# Side-chain substitutions in a minibinder against Programmed cell death protein 5

The target is Programmed cell death protein 5 from Oomycota, possibly a single domain of it.

Target sequence: MSQKTMEQMQAEQMKAKEQEQMRASLISQVLQPEARERLSRIAIVKPEKARAIEDMVIQMAQRGQLAAKIDEDKLIDLLNRAGETEEKQRTKVTMKRRTYFSDEDDDDDDDF

Starting binder sequence: SPEEEKEAARRLIIEIMKRLERLGEENEELNGLHKALAVKLLRLMQGEPEGALEAAKEYKKELEEIEEKAKELSQ

The predicted pose of the binder on its target:
């Protein structure tokens, strides 16, 4: 591989790194610490979803819609808008009555 | 040359962003202005449009105006 090609690849990698650092810095500035930590966990598990949330946050900042930093509750709202729903909405069991709760019929088959 | 102008624009954008971050840490009252300008800088960095250097120079003027307001508020 020629010397010139290696220098060009290094320059492109450095530009990409700087762009990502700049993006990360902006995201860090608009999130409360707890929201930032939650977003980090989401990025590990669902990187595409984390990216979509970041894009939404950047768009909000561009429109002047961020009067205050985004807290964890607001981050959860953005999660829902990104098309992600909570994991499950199902009720597993109706076991408020302790006196007759000895039946094994209360398993997952009854929560529909 | 076009490549040198892109490099100059990139360096200037990074400089402005660093100064803006420091300013935002010191002045919560200016946070909204800081965020709007920061997004403009990010967009300019990502797009690398023709005239990026001139746009970055204009954004530097915006930064300097914000810095001056911060000085006045601290007095």
């Amino acid at each position: 591989m020629s010397q010139k090609t290696m220098e060009q690849m290094q320059a492109e990698q450095m530009k990409a790194k700087e762009q990502e650092q700049m993006r990360a810095s902006l995201i860090s500035q608009v999130l409360q610490p707890e929201a930032r930590e939650r977003l980090s966990r989401i990025a590990i598990v669902k990187p595409e979803k984390a990216r979509a949330i970041e894009d939404m946050v950047i768009q909000m900042a561009q429109r002047g819609q961020l009067a205050a930093k985004i807290d964890e509750d607001k981050l959860i709202d953005l999660l829902n808008r990104a098309g992600e729903t909570e994991e499950k909405q199902r009720t597993k069991v109706t076991m408020k009555r302790r006196t007759y709760f000895s039946d094994e019929d209360d398993d997952d088959d009854d929560d529909f | 040359s076009p490549e040198e102008e892109k490099e100059a624009a990139r360096r200037l954008i990074i400089e402005i962003m660093k100064r803006l971050e420091r300013l935002g840490e010191e002045n919560e009252e200016l946070n909204g202005l800081h965020k709007a300008l920061a997004v403009k800088l990010l967009r300019l960095m990502q797009g690398e449009p023709e005239g990026a250097l001139e746009a970055a120079k204009e954004y530097k003027k915006e930064l300097e105006e914000i810095e001056e307001k911060a000085k006045e508020l601290s007095q």

Every structure and every effect on binding described here is predicted by computation rather than measured.

1. When it comes to E21I with V39I, predicted binding gets worse than that of the starting design. Originally, E21 in the binder's first helix hydrogen-bonds to target S25 and lies against Q29, while V39 in its second helix meets target I58, A61 and Q62. The mutant cannot be placed reliably on the target, and neither substitution can be blamed alone. The starting design remains the current lead.

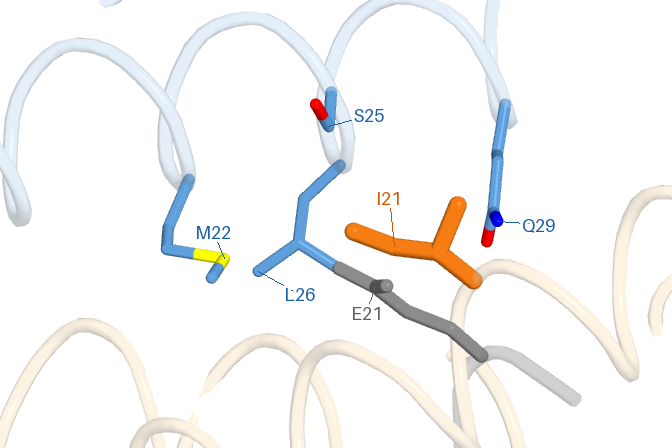
E21I near target M22, S25, L26 and Q29, with the old side chain gray, the new one orange and target residues blue. Dashes in these pictures mark polar contacts in a single prediction; the text counts only contacts that most of the models share.

2. I14M is predicted to be probably indistinguishable from the current lead. This first-helix side chain trades contact with target E18 for contact with M22, and binder K35 and Q46 pick up interactions elsewhere. The changes appear to balance, and isoleucine stays.

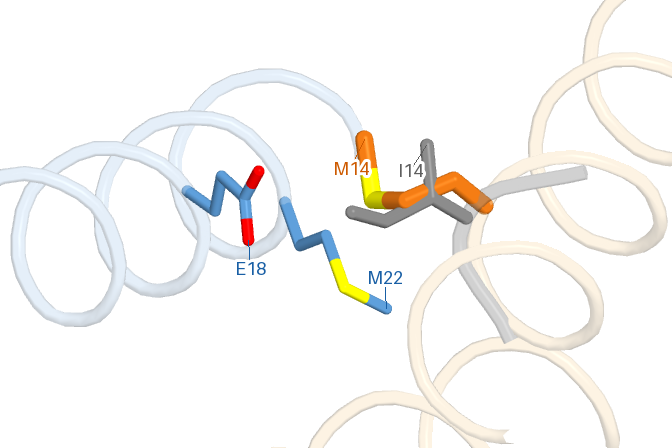
I14M with target E18 and M22.

3. The K35I mutant is assessed next, and its predicted binding is far stronger than that of the current lead. Lysine at this second-helix position rests against target V30, whereas isoleucine touches both V30 and A68. A compact hydrophobic group plausibly suits these nonpolar neighbors better than a charge, which is costly to shield from water. Hydrogen bonds also form from binder E21 to target S28 and from the backbone of binder G24 to target K69. K35I is carried forward.

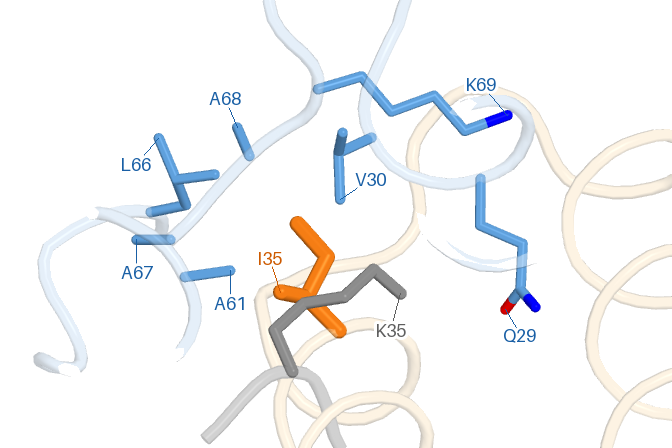
K35I with target V30, A61, L66 and A68.

4. According to the model, V39M likely diminishes binding. Methionine keeps valine's contacts with target A61 and Q62 and also reaches L26, but binder E21 loses its hydrogen bond to target S28. The longer side chain may shift how the binder sits, so an added contact need not be a gain. Valine stays.

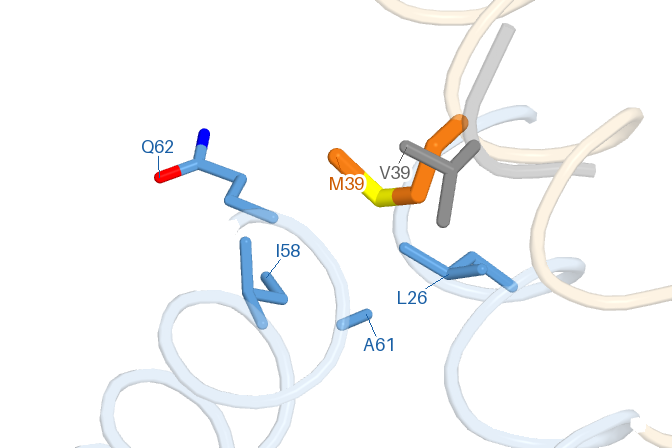
V39M with target L26, I58, A61 and Q62.

5. The predicted binding verdict on L41E: greatly worsened. Leucine, in the second helix, only grazes target M22, and the mutant yields no trustworthy bound structure, so contacts do not explain the loss. One possibility is that a charge here disturbs the binder's own hydrophobic packing. Leucine is retained.

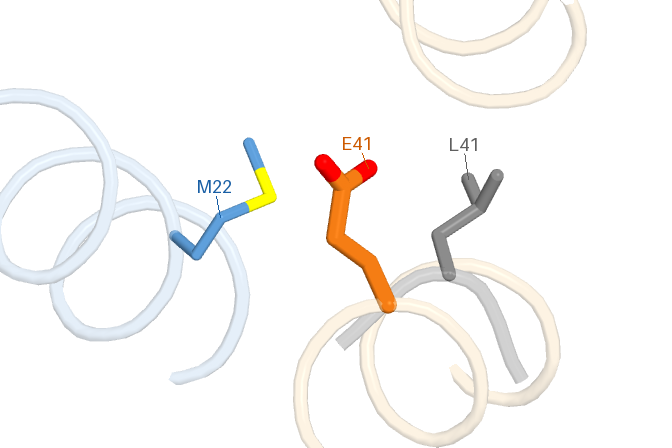
L41E with target M22.

6. With M45R, the binder is expected to grip the target far less well. Methionine, late in the second helix, lies against target M22. Arginine keeps that contact, reaches target K15 and forms a salt bridge with E18, yet binder G32 and I35 lose their respective contacts with target A67 and A68. The local gains may come at the cost of seating against that distant loop, and the mutant is set aside.

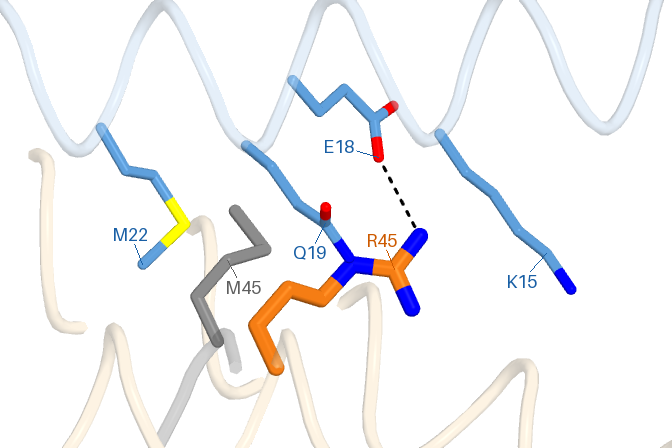
M45R with target K15, E18, Q19 and M22.

7. When it comes to N31S, predicted binding gets better. Asparagine, at the start of the second helix, only brushes target A67, and serine has no lasting partner, so the benefit is probably indirect. Binder L30 now meets target V30 and K69, and binder H34 hydrogen-bonds to target Q29, although other contacts lapse, including that of binder I35 with target V30. N31S joins K35I in the current lead.

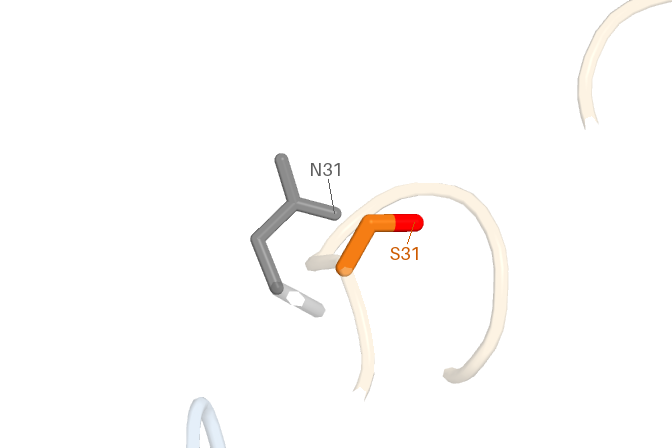
N31S, with the old binder laid onto the new pose.

8. L30A is flagged by the prediction as probably looser than the current lead. Leucine in the binder's connecting loop leans on target V30 and K69, while alanine holds neither. Contacts shift in both directions elsewhere, but the simplest reading is that a methyl group cannot replace leucine's nonpolar surface. Leucine stays.

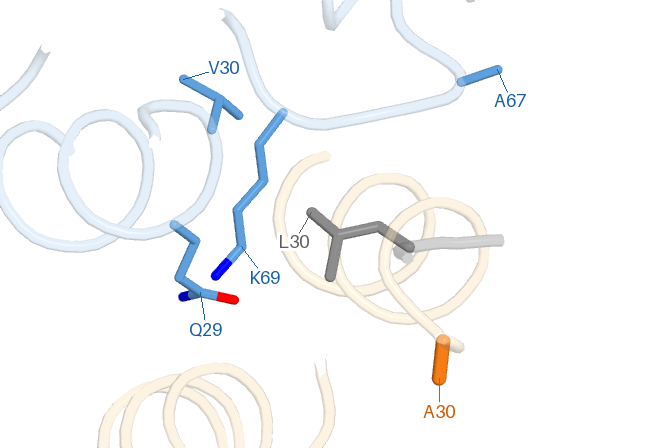
L30A with target Q29, V30, A67 and K69.

9. For the R43S mutant, computed binding is weaker than that of the current lead. Arginine extends from the second helix to lie along target Q62, which serine seems too short to reach. Binder L30 also lets go of target V30 and K69, and binder H34 loses its hydrogen bond to target Q29. Arginine is kept.

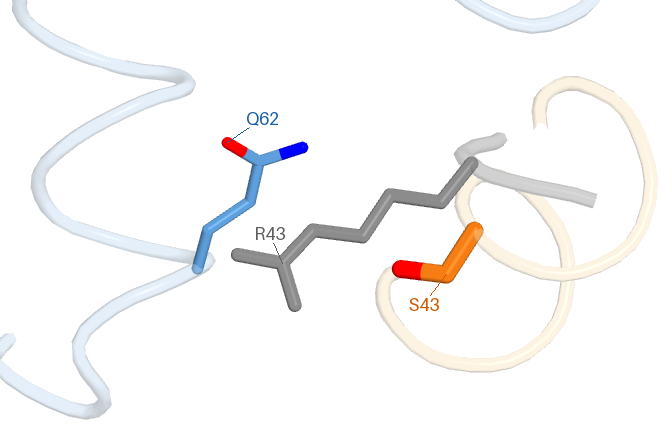
R43S with target Q62.

10. From what the model says, H34I with L42Y likely enhances binding. In the second helix, I34 gives up histidine's hydrogen bond and only skims target Q29. Y42 keeps leucine's contacts with target M22 and R23 and adds L26 and I58. Elsewhere, binder E28 hydrogen-bonds to target Q32 and binder G32 regains its backbone bond to target A67, while binder L30 disengages. An aromatic ring covering a largely hydrophobic patch is an attractive explanation, though neither substitution is tested alone. Both are carried forward.

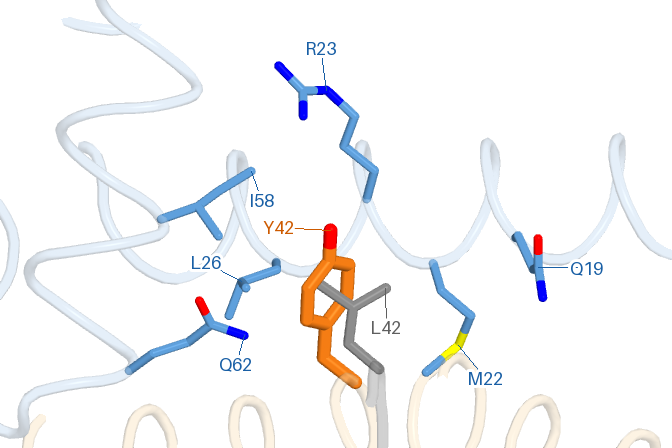
L42Y with target M22, R23, L26 and I58.

11. The computed binding verdict on V39S: steady. Serine preserves valine's contacts with target A61 and Q62 and hydrogen-bonds to the A61 backbone, while binder R43 slips off target Q62. Set beside V39M, this suggests that small size matters more here than hydrophobicity. The current lead is unchanged.

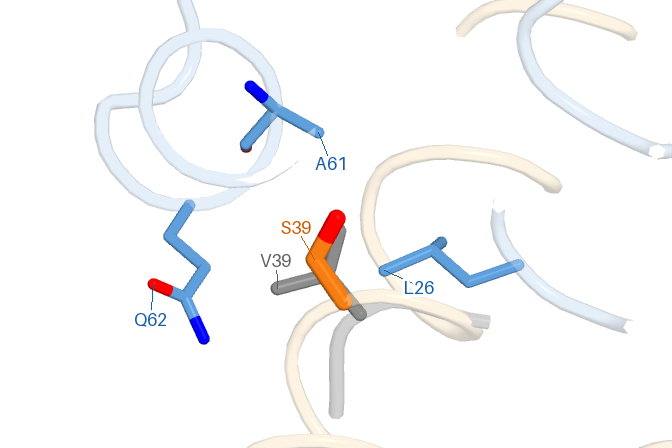
V39S with target L26, A61 and Q62.

12. With Q46S, the binder is predicted to hold the target about as well as before. Glutamine, near the end of the second helix, makes only glancing contact with target Q19 and Q62. Serine hydrogen-bonds to target Q19, but may gain little because water can satisfy the same groups. Glutamine stays.

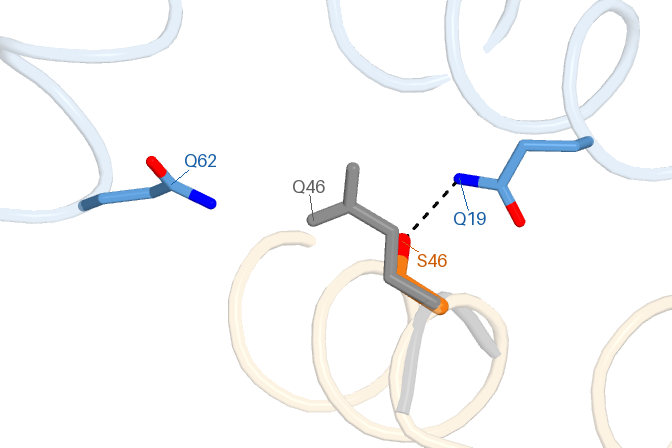
Q46S with target Q19 and Q62.

13. As for I34M, predicted binding stays where it was. Both side chains scarcely reach target Q29, so the position seems to offer little that could distinguish them. Binder E21 and R43 lose some packing without evident cost, and isoleucine is retained.

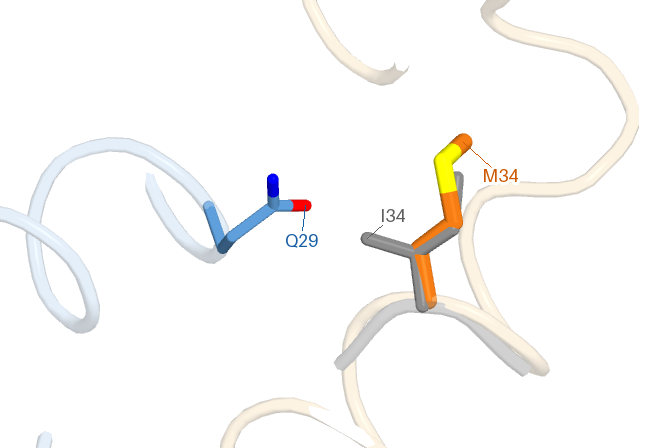
I34M with target Q29.

14. I35Q with M45H is modelled as probably looser than the current lead. Binder I35 nestles among target V30, L66 and A68, of which glutamine keeps only V30. Histidine retains methionine's contact with target M22 and adds E18 and Q19, with a hydrogen bond to E18. The backbone bond from binder G32 to target A67 disappears. Poorer contact with the target loop may outweigh the additions, but the two effects cannot be separated. Neither substitution is kept.

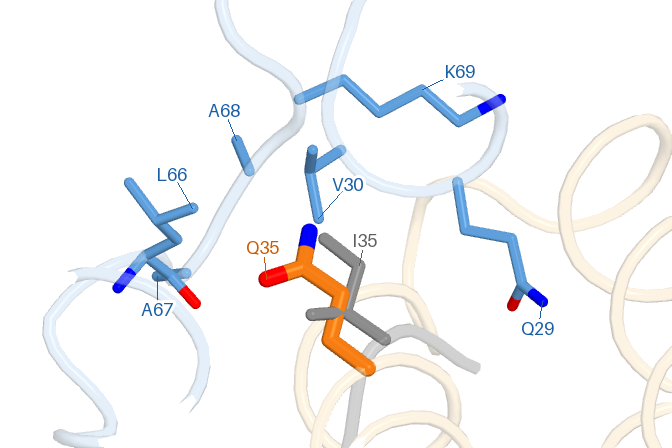
I35Q with target V30, L66, A67 and A68.

15. The Y42F mutant has predicted binding on par with that of the current lead. Phenylalanine covers target M22, R23, L26 and I58 as tyrosine does, and touches target Q62 as binder R43 withdraws from it. The ring therefore seems to matter more than the hydroxyl group. Tyrosine stays.

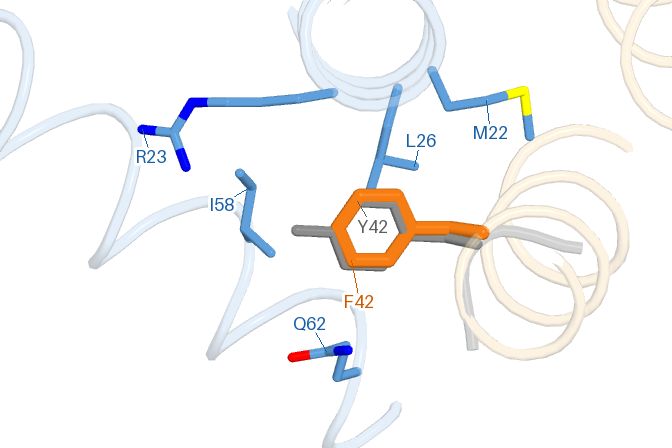
Y42F with target M22, R23, L26, I58 and Q62.

16. By the model's account, G24N likely has no effect on binding. Glycine, in the first helix, hydrogen-bonds through its backbone to target K69. Asparagine bonds to both target K69 and the Q29 backbone, but the link between binder G32 and target A67 is lost, perhaps cancelling the gain. Glycine is retained.

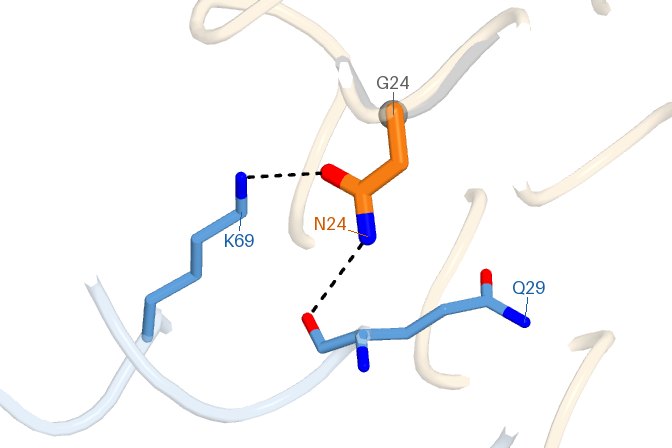
G24N with target Q29 and K69.

17. The predicted binding verdict on I35T with L41I: much worsened. Threonine gives up isoleucine's fit against target V30, L66 and A68 and merely brushes Q29 and V30. Binder position 41 remains at the margin of target M22, and the hydrogen bonds to target Q32 and A67 vanish. The contacts point toward position 35, although a β-branched residue at 41 could also strain the helix. The pair is set aside.

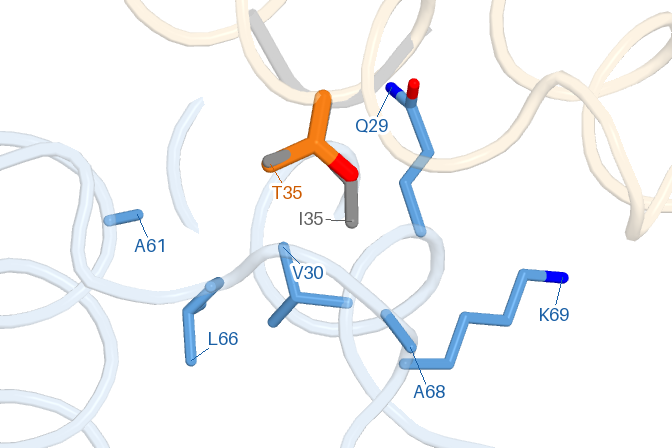
I35T with target Q29, V30, L66 and A68.

18. With S31Q and I35Y, the binder is expected to grip the target far worse. Glutamine, like serine, hardly engages target A67, A68 and K69. Tyrosine keeps isoleucine's contacts with target V30 and L66 but not A68, and the hydrogen bonds to target Q32 and A67 are again lost. The ring may be too bulky for this site, though S31Q could share responsibility. Neither is adopted.

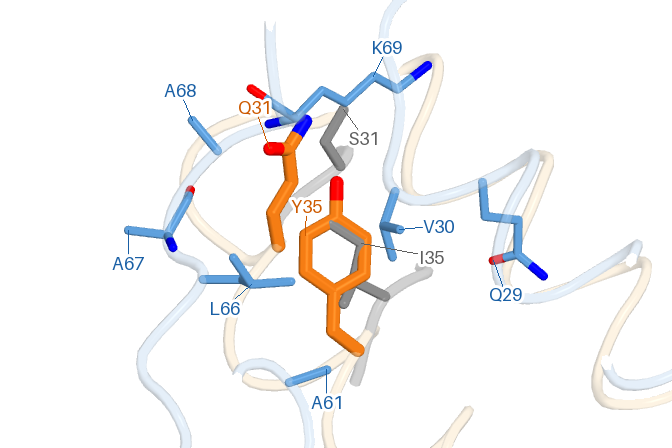
I35Y and S31Q with target V30, L66, A67, A68 and K69.

19. When it comes to G32V with Y42I, predicted binding gets worse. Valine rests against target A67 in place of glycine's backbone hydrogen bond, and binder I35 loses target A68. Isoleucine at 42 holds target M22 and L26 but no longer reaches R23 or I58. Crowding at the loop, reduced coverage by position 42, or both could be responsible, and the current lead stands.

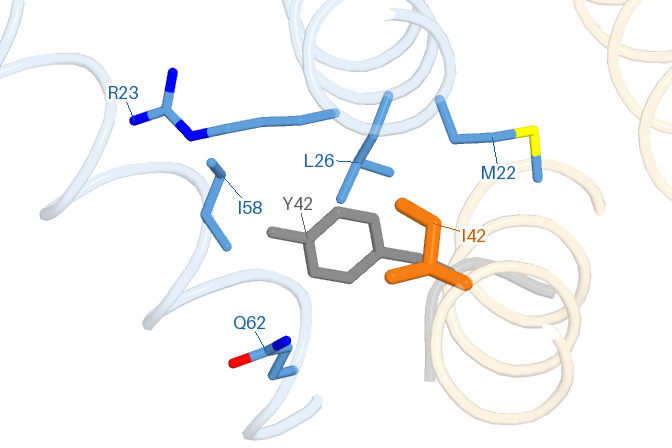
Y42I with target M22, R23, L26 and I58.

The best design overall carries N31S, H34I, K35I and L42Y. It is predicted to bind far better than the starting design, and its interface is modelled with confidence.

Final binder sequence: SPEEEKEAARRLIIEIMKRLERLGEENEELSGLIIALAVKLYRLMQGEPEGALEAAKEYKKELEEIEEKAKELSQ

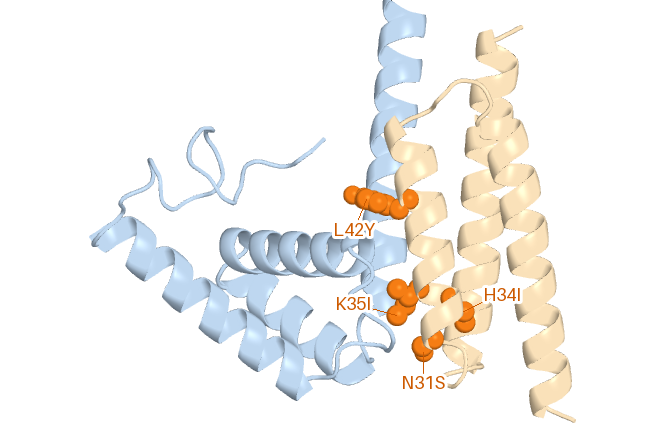
The final complex, with the target pale blue, the binder pale orange and side chains that differ from the start as orange spheres.

The predictions favor a binder with two hydrophobic anchors on its second helix. At position 35 they favor isoleucine, fitted against target V30, L66 and A68. Lysine is far poorer there, and glutamine, threonine and tyrosine all appear in losing double mutants. At position 42 they favor an aromatic ring, tyrosine or phenylalanine, spanning target M22, R23, L26 and I58, although the comparisons with aliphatic residues involve paired substitutions.

Around these anchors, the favored binder has a small residue, valine or serine, at 39 facing target A61 and Q62, arginine at 43 beside target Q62, and methionine at 45 on target M22. Near its own loop it has leucine at 30, serine at 31 and glycine at 32, whose backbone bonds to target A67. The first helix adds I13 and M17 against target M22 and E21 against target S25, while binder R10 and E48 form salt bridges with target E18 and K15, respectively.

The predictions argue against methionine at 39, glutamate at 41, arginine at 45 and shortening the side chains at 30 or 43. Extra hydrogen bonds from positions 24, 39 and 46 bring no predicted advantage, so a new contact is best judged together with what the rest of the interface gives up.